Researcher: This site on an ABM domain-containing protein from Aerococcus mixes greasy side chains, exposed backbone, and charges of both signs. A nanobody has to cover the greasy parts without burying polar groups unpaired.

The target is: MFVILQKITTEAEHTEDVIKKLGDREIITEQDGFVDMSVLKGEEQEDGKDVIFVIGRWENKDAWAAWEASDKRDQPNDPDKAEIVSMTAGKFDSQVILESK

The starting nanobody is: QVQLVESGGGLVQAEGSLRLSCLVSGDAFGAFNHGWYRQAPGKQREFVARIFDNGFTNYADSVRGRFTISKDNSKKTLYLQMGSLQPEDTAVYYCRLEDFIDYWGQGTQVTVSS

Predicted complex (target, then binder):
């Protein structure tokens, strides 16, 4: 499985709006090979700011590459931007090492 | 806060050149993809060019071969080099961070006179 991991830091007053805005990208669910997207809110702050991780799961790297190249992303418009302090991202190959019954 | 500021627009004669810049403030320049879009009067905003985090590029057919997108990671700046400009390239040009959360600049006007 191919995983996209994004770290976002926010002022605490904006965290809920950021999480809501992340959900506004429902067109991604129409992309072949998209599995899911999860938001992790950290229990602790860094330098007085909230930390969020976004985990996007894809069946394989080619599915992500097709999304990256897709004109589905070219649609005009996020009428409101969410206020964030920083964001960084990474791409990962993932394996299930242990699995519950 | 993450902000995008475009500059470098202006009035230019047909066949001229311009270089647009987009300064990305905050710690967001390492996001996945960066793009340029434009909106002509009375039209919808349209894709112009994209640079991927791995350095690959993609262009709208209308600008392929005339425009070049690039970035300078040390200056946190996205560029659009526009050559062989035509009156139909007249538009407000916007830079965009293309991630799970999109960010847009305020736009810079490019006007190409015949």
């Amino acid at each position: 499985m191919f995983v996209i991991l994004q770290k976002i830091t926010t002022e605490a007053e904006h965290t809920e709006d950021v999480i809501k805005k992340l959900g506004d990208r429902e067109i991604i669910t129409e992309q072949d090979g998209f599995v899911d997207m999860s938001v992790l809110k950290g229990e602790e702050q860094e330098d007085g700011k909230d930390v969020i991780f976004v985990i996007g799961r894809w069946e394989n790297k080619d599915a992500w590459a097709a999304w990256e190249a897709s004109d589905k992303r070219d649609q005009p418009n996020d009428p409101d931007k969410a206020e964030i302090v920083s964001m960084t991202a990474g791409k990962f190959d993932s394996q299930v090492i242990l699995e519950s019954k | 806060q993450v902000q995008l500021v475009e500059s470098g627009g202006g009035l230019v004669q047909a066949e001229g050149s311009l270089r647009l810049s987009c300064l990305v403030s905050g710690d967001a320049f390492g996001a996945f993809n960066h793009g340029w879009y434009r909106q002509a009067p009375g039209k919808q905003r349209e894709f112009v060019a994209r640079i991927f985090d791995n350095g690959f590029t993609n262009y709208a057919d209308s600008v392929r071969g005339r425009f070049t997108i690039s970035k300078d990671n040390s200056k946190k700046t996205l560029y659009l080099q526009m050559g062989s400009l035509q009156p139909e390239d007249t538009a407000v040009y916007y830079c965009r961070l293309e991630d799970f959360i999109d960010y847009w600049g305020q736009g810079t006007q490019v006007t190409v006179s015949s």

Modeller: Every structure and outcome here is computed, and none reflects a measured affinity. Numbering runs sequentially along each chain, with no antibody scheme. Each variant is compared with its parent, the best design so far.

Researcher: How would D102Q, in the nanobody's CDR3, change the interaction?

Modeller: It is predicted to weaken it. Asp102 forms a salt bridge with the target's Arg25, though it also lies near the like-charged target Asp78. Neutral glutamine may give up more attraction than it relieves repulsion here, but the variant cannot be placed reliably, so its contacts are unknown.

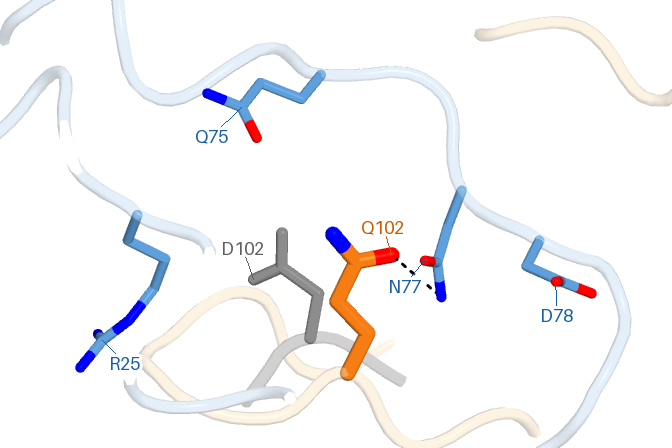
D102Q near target Arg25, Asn77 and Asp78, with the old side chain gray, the new one orange and target residues blue. The close-ups each come from a single predicted structure, whose polar contacts are dashed; the text counts only contacts that most of the models share.

Researcher: What is the net effect of R50H, in CDR2?

Modeller: A predicted loss in binding. Arg50 pairs with the target's Asp74, despite the positive target Arg73 nearby. Histidine is shorter and mostly neutral, so it probably cannot keep that salt bridge. Again, no dependable binding arrangement emerges.

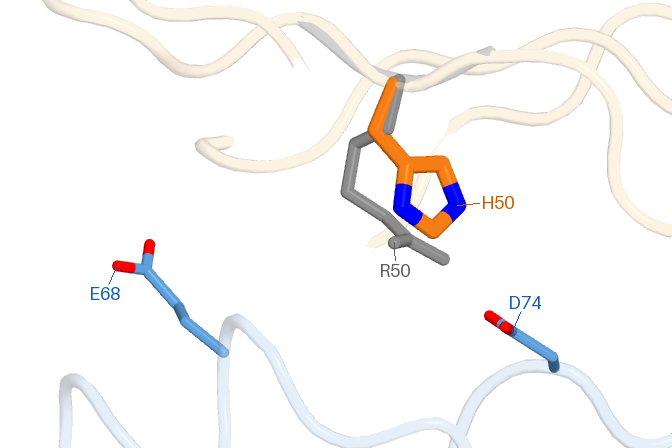
R50H laid onto the parent's pose, near target Glu68 and Asp74.

Researcher: What would you expect from I101T with D102P, both in CDR3?

Modeller: Probably weaker binding, by prediction. Ile101 rests against the target's helical Leu22, and threonine offers less nonpolar surface. Proline removes the charge facing target Arg25 and constrains the backbone. Either could matter, and the pose is too uncertain to tell.

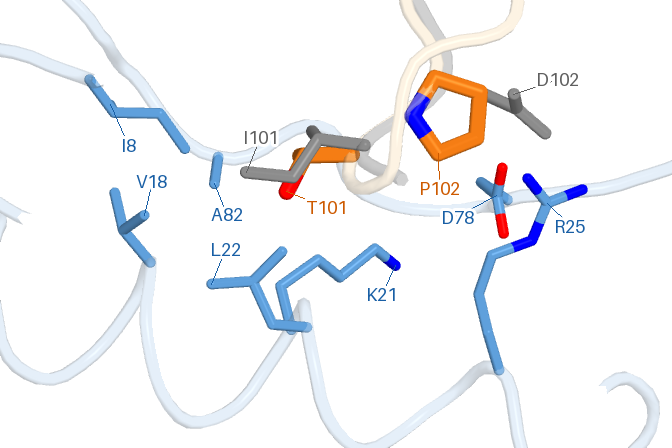
I101T and D102P laid onto the parent's pose, near target Leu22, Arg25 and Asp78.

Researcher: What do F29Q in CDR1 and F52N in CDR2 do to the strength of the complex?

Modeller: They strengthen it in the model, and this variant becomes the parent. Phe29 has no consistent target contact, whereas Gln29 makes a backbone hydrogen bond with the target's strand residue Met87. Phe52 merely leans on the target's Glu68, while Asn52 hydrogen-bonds to it. An amide plausibly suits that carboxylate better than a ring does, but neither mutation can claim the gain alone.

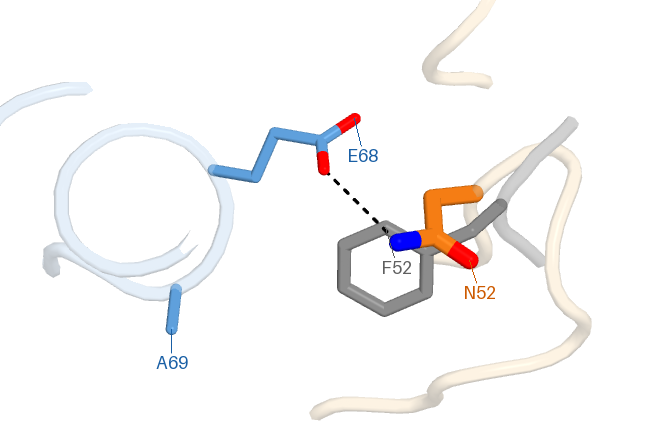
F52N near target Glu68 and Ala69.

Researcher: How would I101L, in CDR3, change the interaction?

Modeller: It likely wouldn't change the predicted binding, so the parent stays. Ile101 touches Val18, Lys21 and Leu22 on a target helix, and leucine keeps the latter two. Similar size and greasiness seem to be enough.

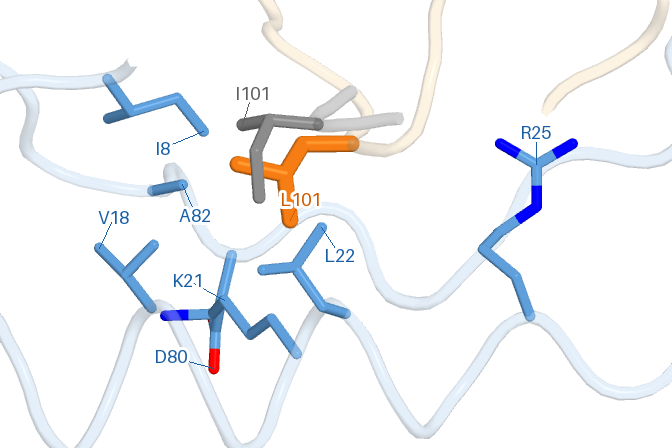
I101L near target Val18, Lys21 and Leu22.

Researcher: What is the net effect of G30A in CDR1 with F100L in CDR3?

Modeller: A net loss in computed binding. Gly30 makes a backbone hydrogen bond with target Met87, which Ala30 exchanges for contact with target Ala89. Phe100 covers Ile4, Gln6, Met37 and Val54 on the target's strands, and leucine no longer reaches Ile4. Poorer filling of that patch or a shifted CDR1 backbone could be responsible.

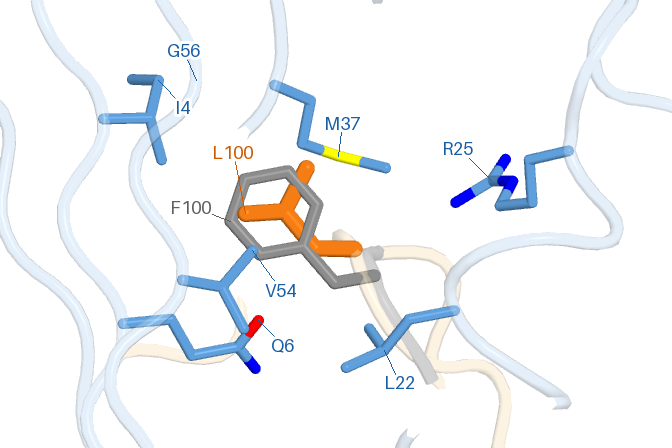
F100L near target Ile4, Gln6, Met37 and Val54.

Researcher: What would you expect from N33D in CDR1 with D99E in CDR3?

Modeller: I would expect weaker binding. Asn33 hydrogen-bonds to the target's Glu68, and aspartate replaces that bond with two neighbouring negative charges. Glu99 keeps a backbone hydrogen bond to target Arg25, but loses Asp99's salt bridge with target Arg73 and lies against target Ile4 and Gln6. Both new carboxylates look poorly placed, though their effects cannot be separated.

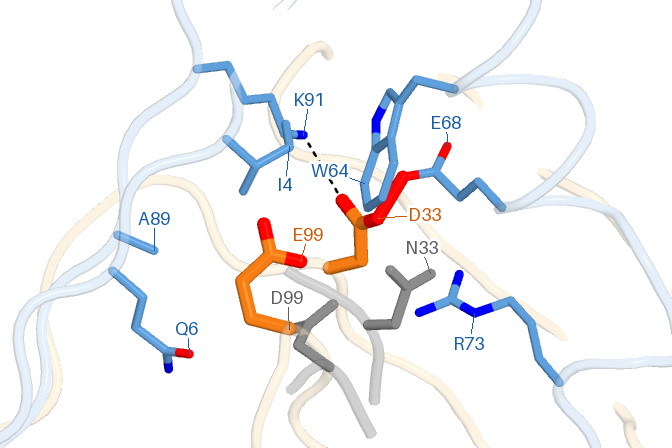
D99E and N33D near target Ile4, Gln6, Glu68 and Arg73.

Researcher: What do D27S in CDR1 and N52L in CDR2 do to the complex?

Modeller: They weaken it in the prediction. Ser27 preserves Asp27's contact with target Ser86 and its backbone bond to target Met87. Leu52 touches target Glu68 but cannot hydrogen-bond to it as asparagine does. That makes position 52 the likelier cause, although the nanobody's Phe32 also loses contact with target Gly90 and Lys91.

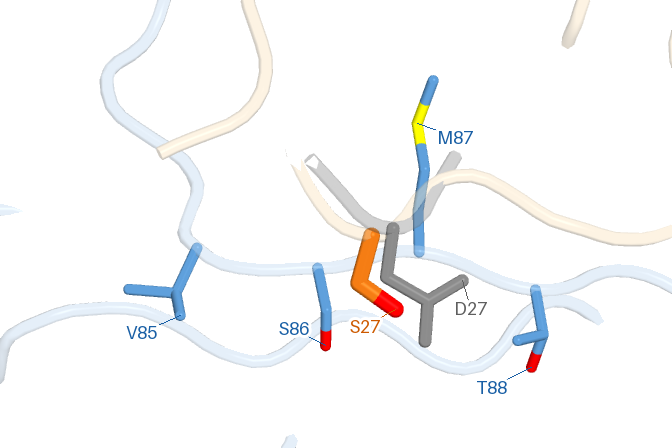
D27S near target Ser86, Met87 and Thr88.

Researcher: How would Y103L, at the end of CDR3, change the interaction?

Modeller: It is predicted to strengthen it, and Leu103 is carried forward. Tyr103 touches the target's Ile84 and hydrogen-bonds to its backbone. Leucine gives up that bond but nestles against both Ala82 and Ile84 in this target loop. Elsewhere, the nanobody's Gln29 gains a backbone bond with target Ala89, and its Tyr37 bonds to target Asp74's backbone. A compact aliphatic side chain may let the whole interface settle better.

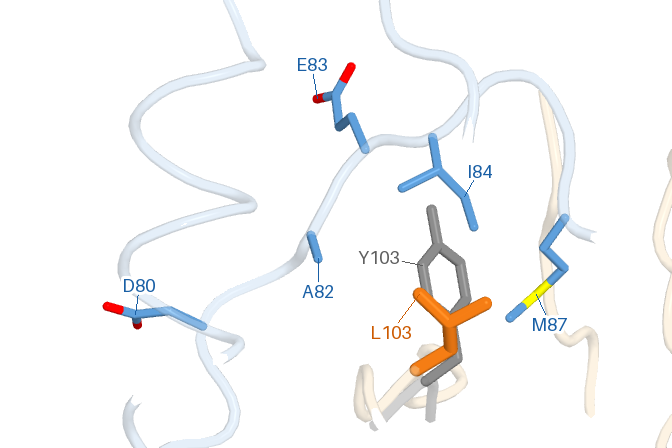
Y103L near target Ala82, Ile84 and Met87.

Researcher: What is the net effect of D102P with L103Y, in CDR3?

Modeller: A large predicted loss. Asp102 has a salt bridge with target Arg25 and a hydrogen bond to target Asn77, and proline makes neither, resting against target Asp78 instead. The restored tyrosine touches target Lys81 and Ile84 but not Ala82. Undoing the leucine probably explains some of the drop, and proline may add to it.

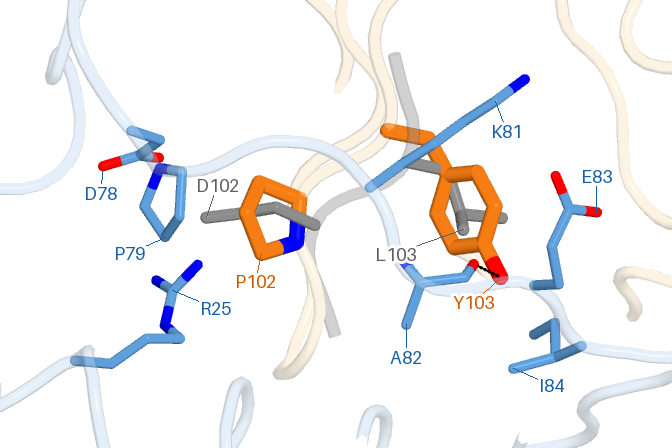
L103Y and D102P near target Arg25, Asp78, Lys81 and Ile84.

Researcher: What would you expect from L97G with L103V, also in CDR3?

Modeller: Probably weaker binding, according to the model. Leu97 lies against the target's Met87, and glycine has no side chain to take its place. Valine, shorter than Leu103, loses target Ala82 and only grazes target Ile84 and Met87. Both mutations remove nonpolar contact, which is a plausible cause.

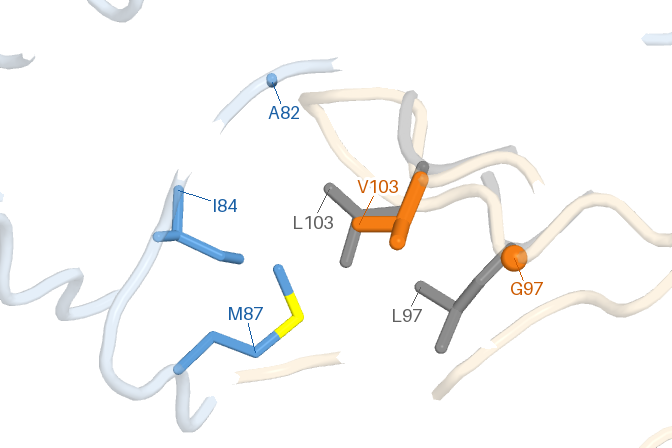
L103V and L97G near target Ala82, Ile84 and Met87.

Researcher: What do D102L and L103Y do to the strength of the complex?

Modeller: They weaken it greatly in the prediction. Leu102 sits against the target's charged Arg25 and Asp78, without aspartate's salt bridge or hydrogen bond. Tyr103 bonds to the backbone of target Ala82 and Ile84, yet that does not compensate. The framework's Tyr37 and Arg45 also lose their contacts with target Asp74 and Pro79. As with proline, a nonpolar residue at 102 seems ill-suited, but tyrosine accompanies both.

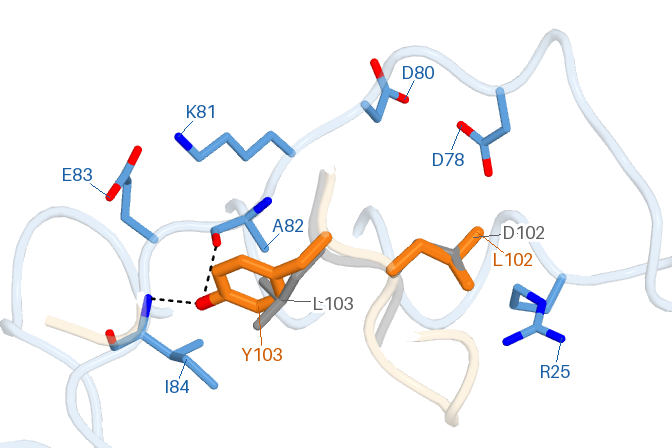
L103Y and D102L near target Arg25, Asp78, Ala82 and Ile84.

Researcher: How would G30T in CDR1 with L103F in CDR3 change the interaction?

Modeller: They would be expected to weaken it. Gly30 brushes target Ala89, while threonine makes no lasting contact, and the neighbouring Gln29 loses its backbone bond to Ala89. Phe103 touches target Ile84 and Met87 but gives up leucine's contact with Ala82. The cost could lie in disturbed strand pairing, the bulkier ring, or both.

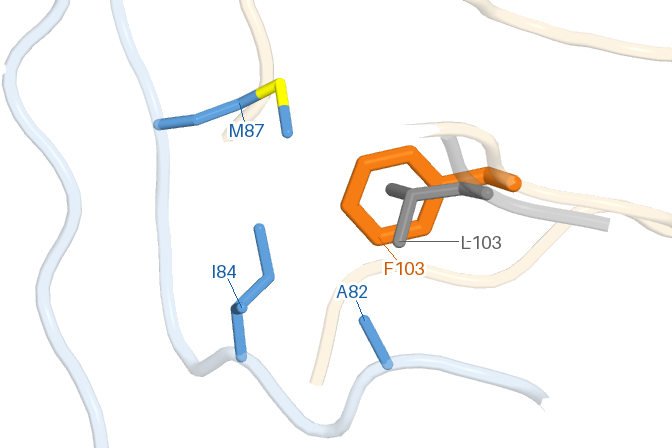
L103F near target Ala82, Ile84 and Met87.

Researcher: What is the net effect of I101L, now that the parent carries Leu103?

Modeller: No net effect is predicted, and isoleucine stays. Both side chains touch the target's Ile8, Leu22 and Ala82, with leucine trading target Lys21 for Val18 and Ile84. This hydrophobic patch appears to accept either shape.

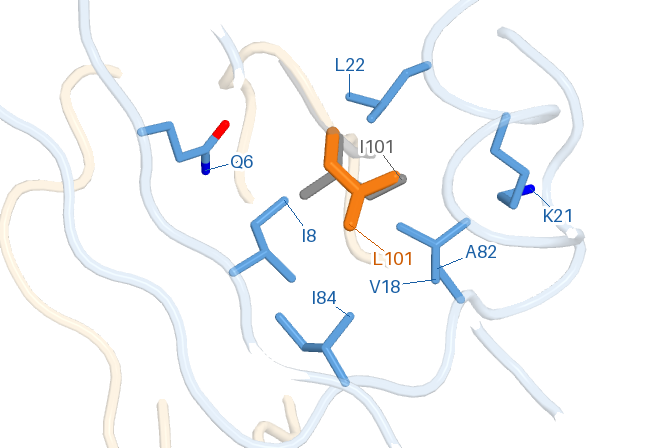
I101L near target Ile8, Val18, Leu22, Ala82 and Ile84.

Researcher: What would you expect F32Y, in CDR1, to do?

Modeller: Probably nothing to the computed binding, so it is not adopted. Phe32 contacts the target's Met87 and Ala89, and tyrosine keeps only Ala89. Its hydroxyl gains no hydrogen bond to the target but seems to be tolerated.

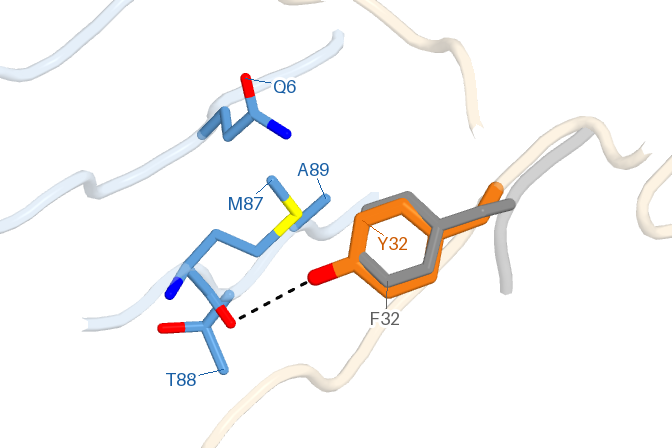
F32Y near target Met87, Thr88 and Ala89.

Researcher: What do D99S and D102Q, both in CDR3, do to the complex?

Modeller: They strengthen it in the model, giving a new parent. Asp99's salt bridge with target Arg73 and Asp102's with target Arg25 both disappear. Ser99 lightly touches target Gln6, Arg73 and Ala89, while Gln102 skims target Arg25 and the loop around Asn77. Elsewhere, the nanobody's Ala31 gains a backbone bond with target Ala89, its Arg50 bonds to target Ala69's backbone, and its Asn54 to target Glu68.

The mutated residues' own contacts do not explain the gain. Shedding charge may lower the cost of stripping water from CDR3, while its Glu98 pairs with both target arginines. D102Q alone fares worse in the starting design, so its effect may depend on the other mutations.

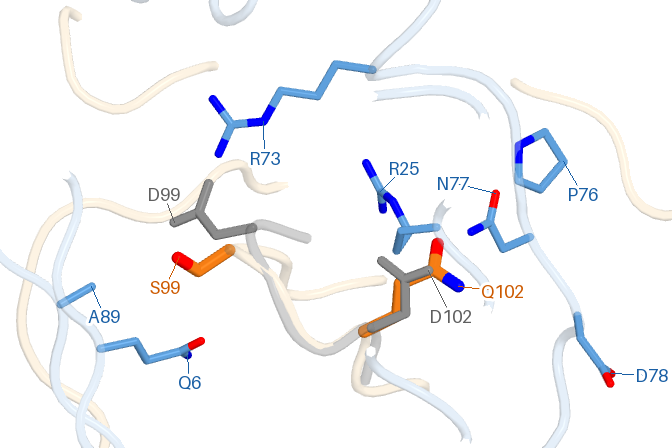
D102Q and D99S near target Gln6, Arg25, Arg73 and Asn77.

Researcher: Which design comes out best overall?

Modeller: That last variant, carrying F29Q, F52N, D99S, D102Q and Y103L. Its predicted binding is far better than the starting design's, and its interface is modelled with confidence.

Its sequence is: QVQLVESGGGLVQAEGSLRLSCLVSGDAQGAFNHGWYRQAPGKQREFVARINDNGFTNYADSVRGRFTISKDNSKKTLYLQMGSLQPEDTAVYYCRLESFIQLWGQGTQVTVSS

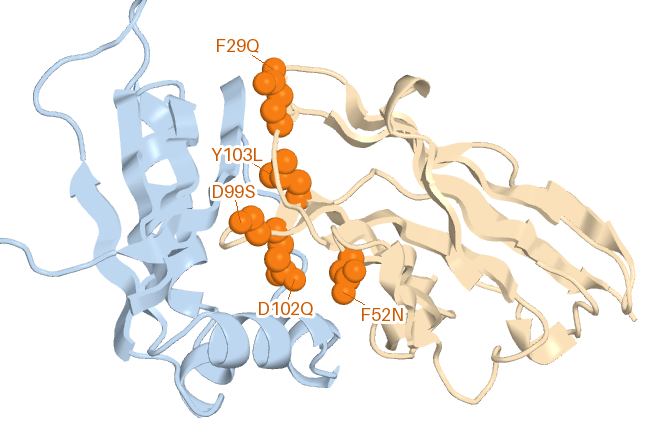
The whole final complex, with the target pale blue, the nanobody pale orange and side chains that differ from the start as orange spheres.

Researcher: What does this target want from a binder?

Modeller: The predictions favor a hydrophobic CDR3 core. Phe100 covers the target's Ile4, Met37 and Val54, isoleucine or leucine at 101 meets its Leu22, and Leu97 meets its Met87. Leucine at 103 fits against target Ala82 and Ile84 and is preferred to tyrosine.

Alongside that core, the nanobody's Val2, Asp27, Gln29 and Ala31 pair through their backbones with the target stretch from Ile84 to Ala89. The favored designs keep glycine at 30 and an aromatic ring at 32. Around target Glu68, they have neutral polar residues, with asparagine at 33, 52 and 54. Their charges have clear partners: Arg50 with target Asp74, Asp53 with target Lys91, and Glu98 with target Arg25 and Arg73. Positions 99 and 102 can be neutral and polar, at least when changed together in this background.

The predictions argue against acidic or greasy side chains facing target Glu68, nonpolar residues at 102, histidine at 50, and shrinking the hydrophobic core. Most of those warnings come from paired mutations, so they are less certain for any one position.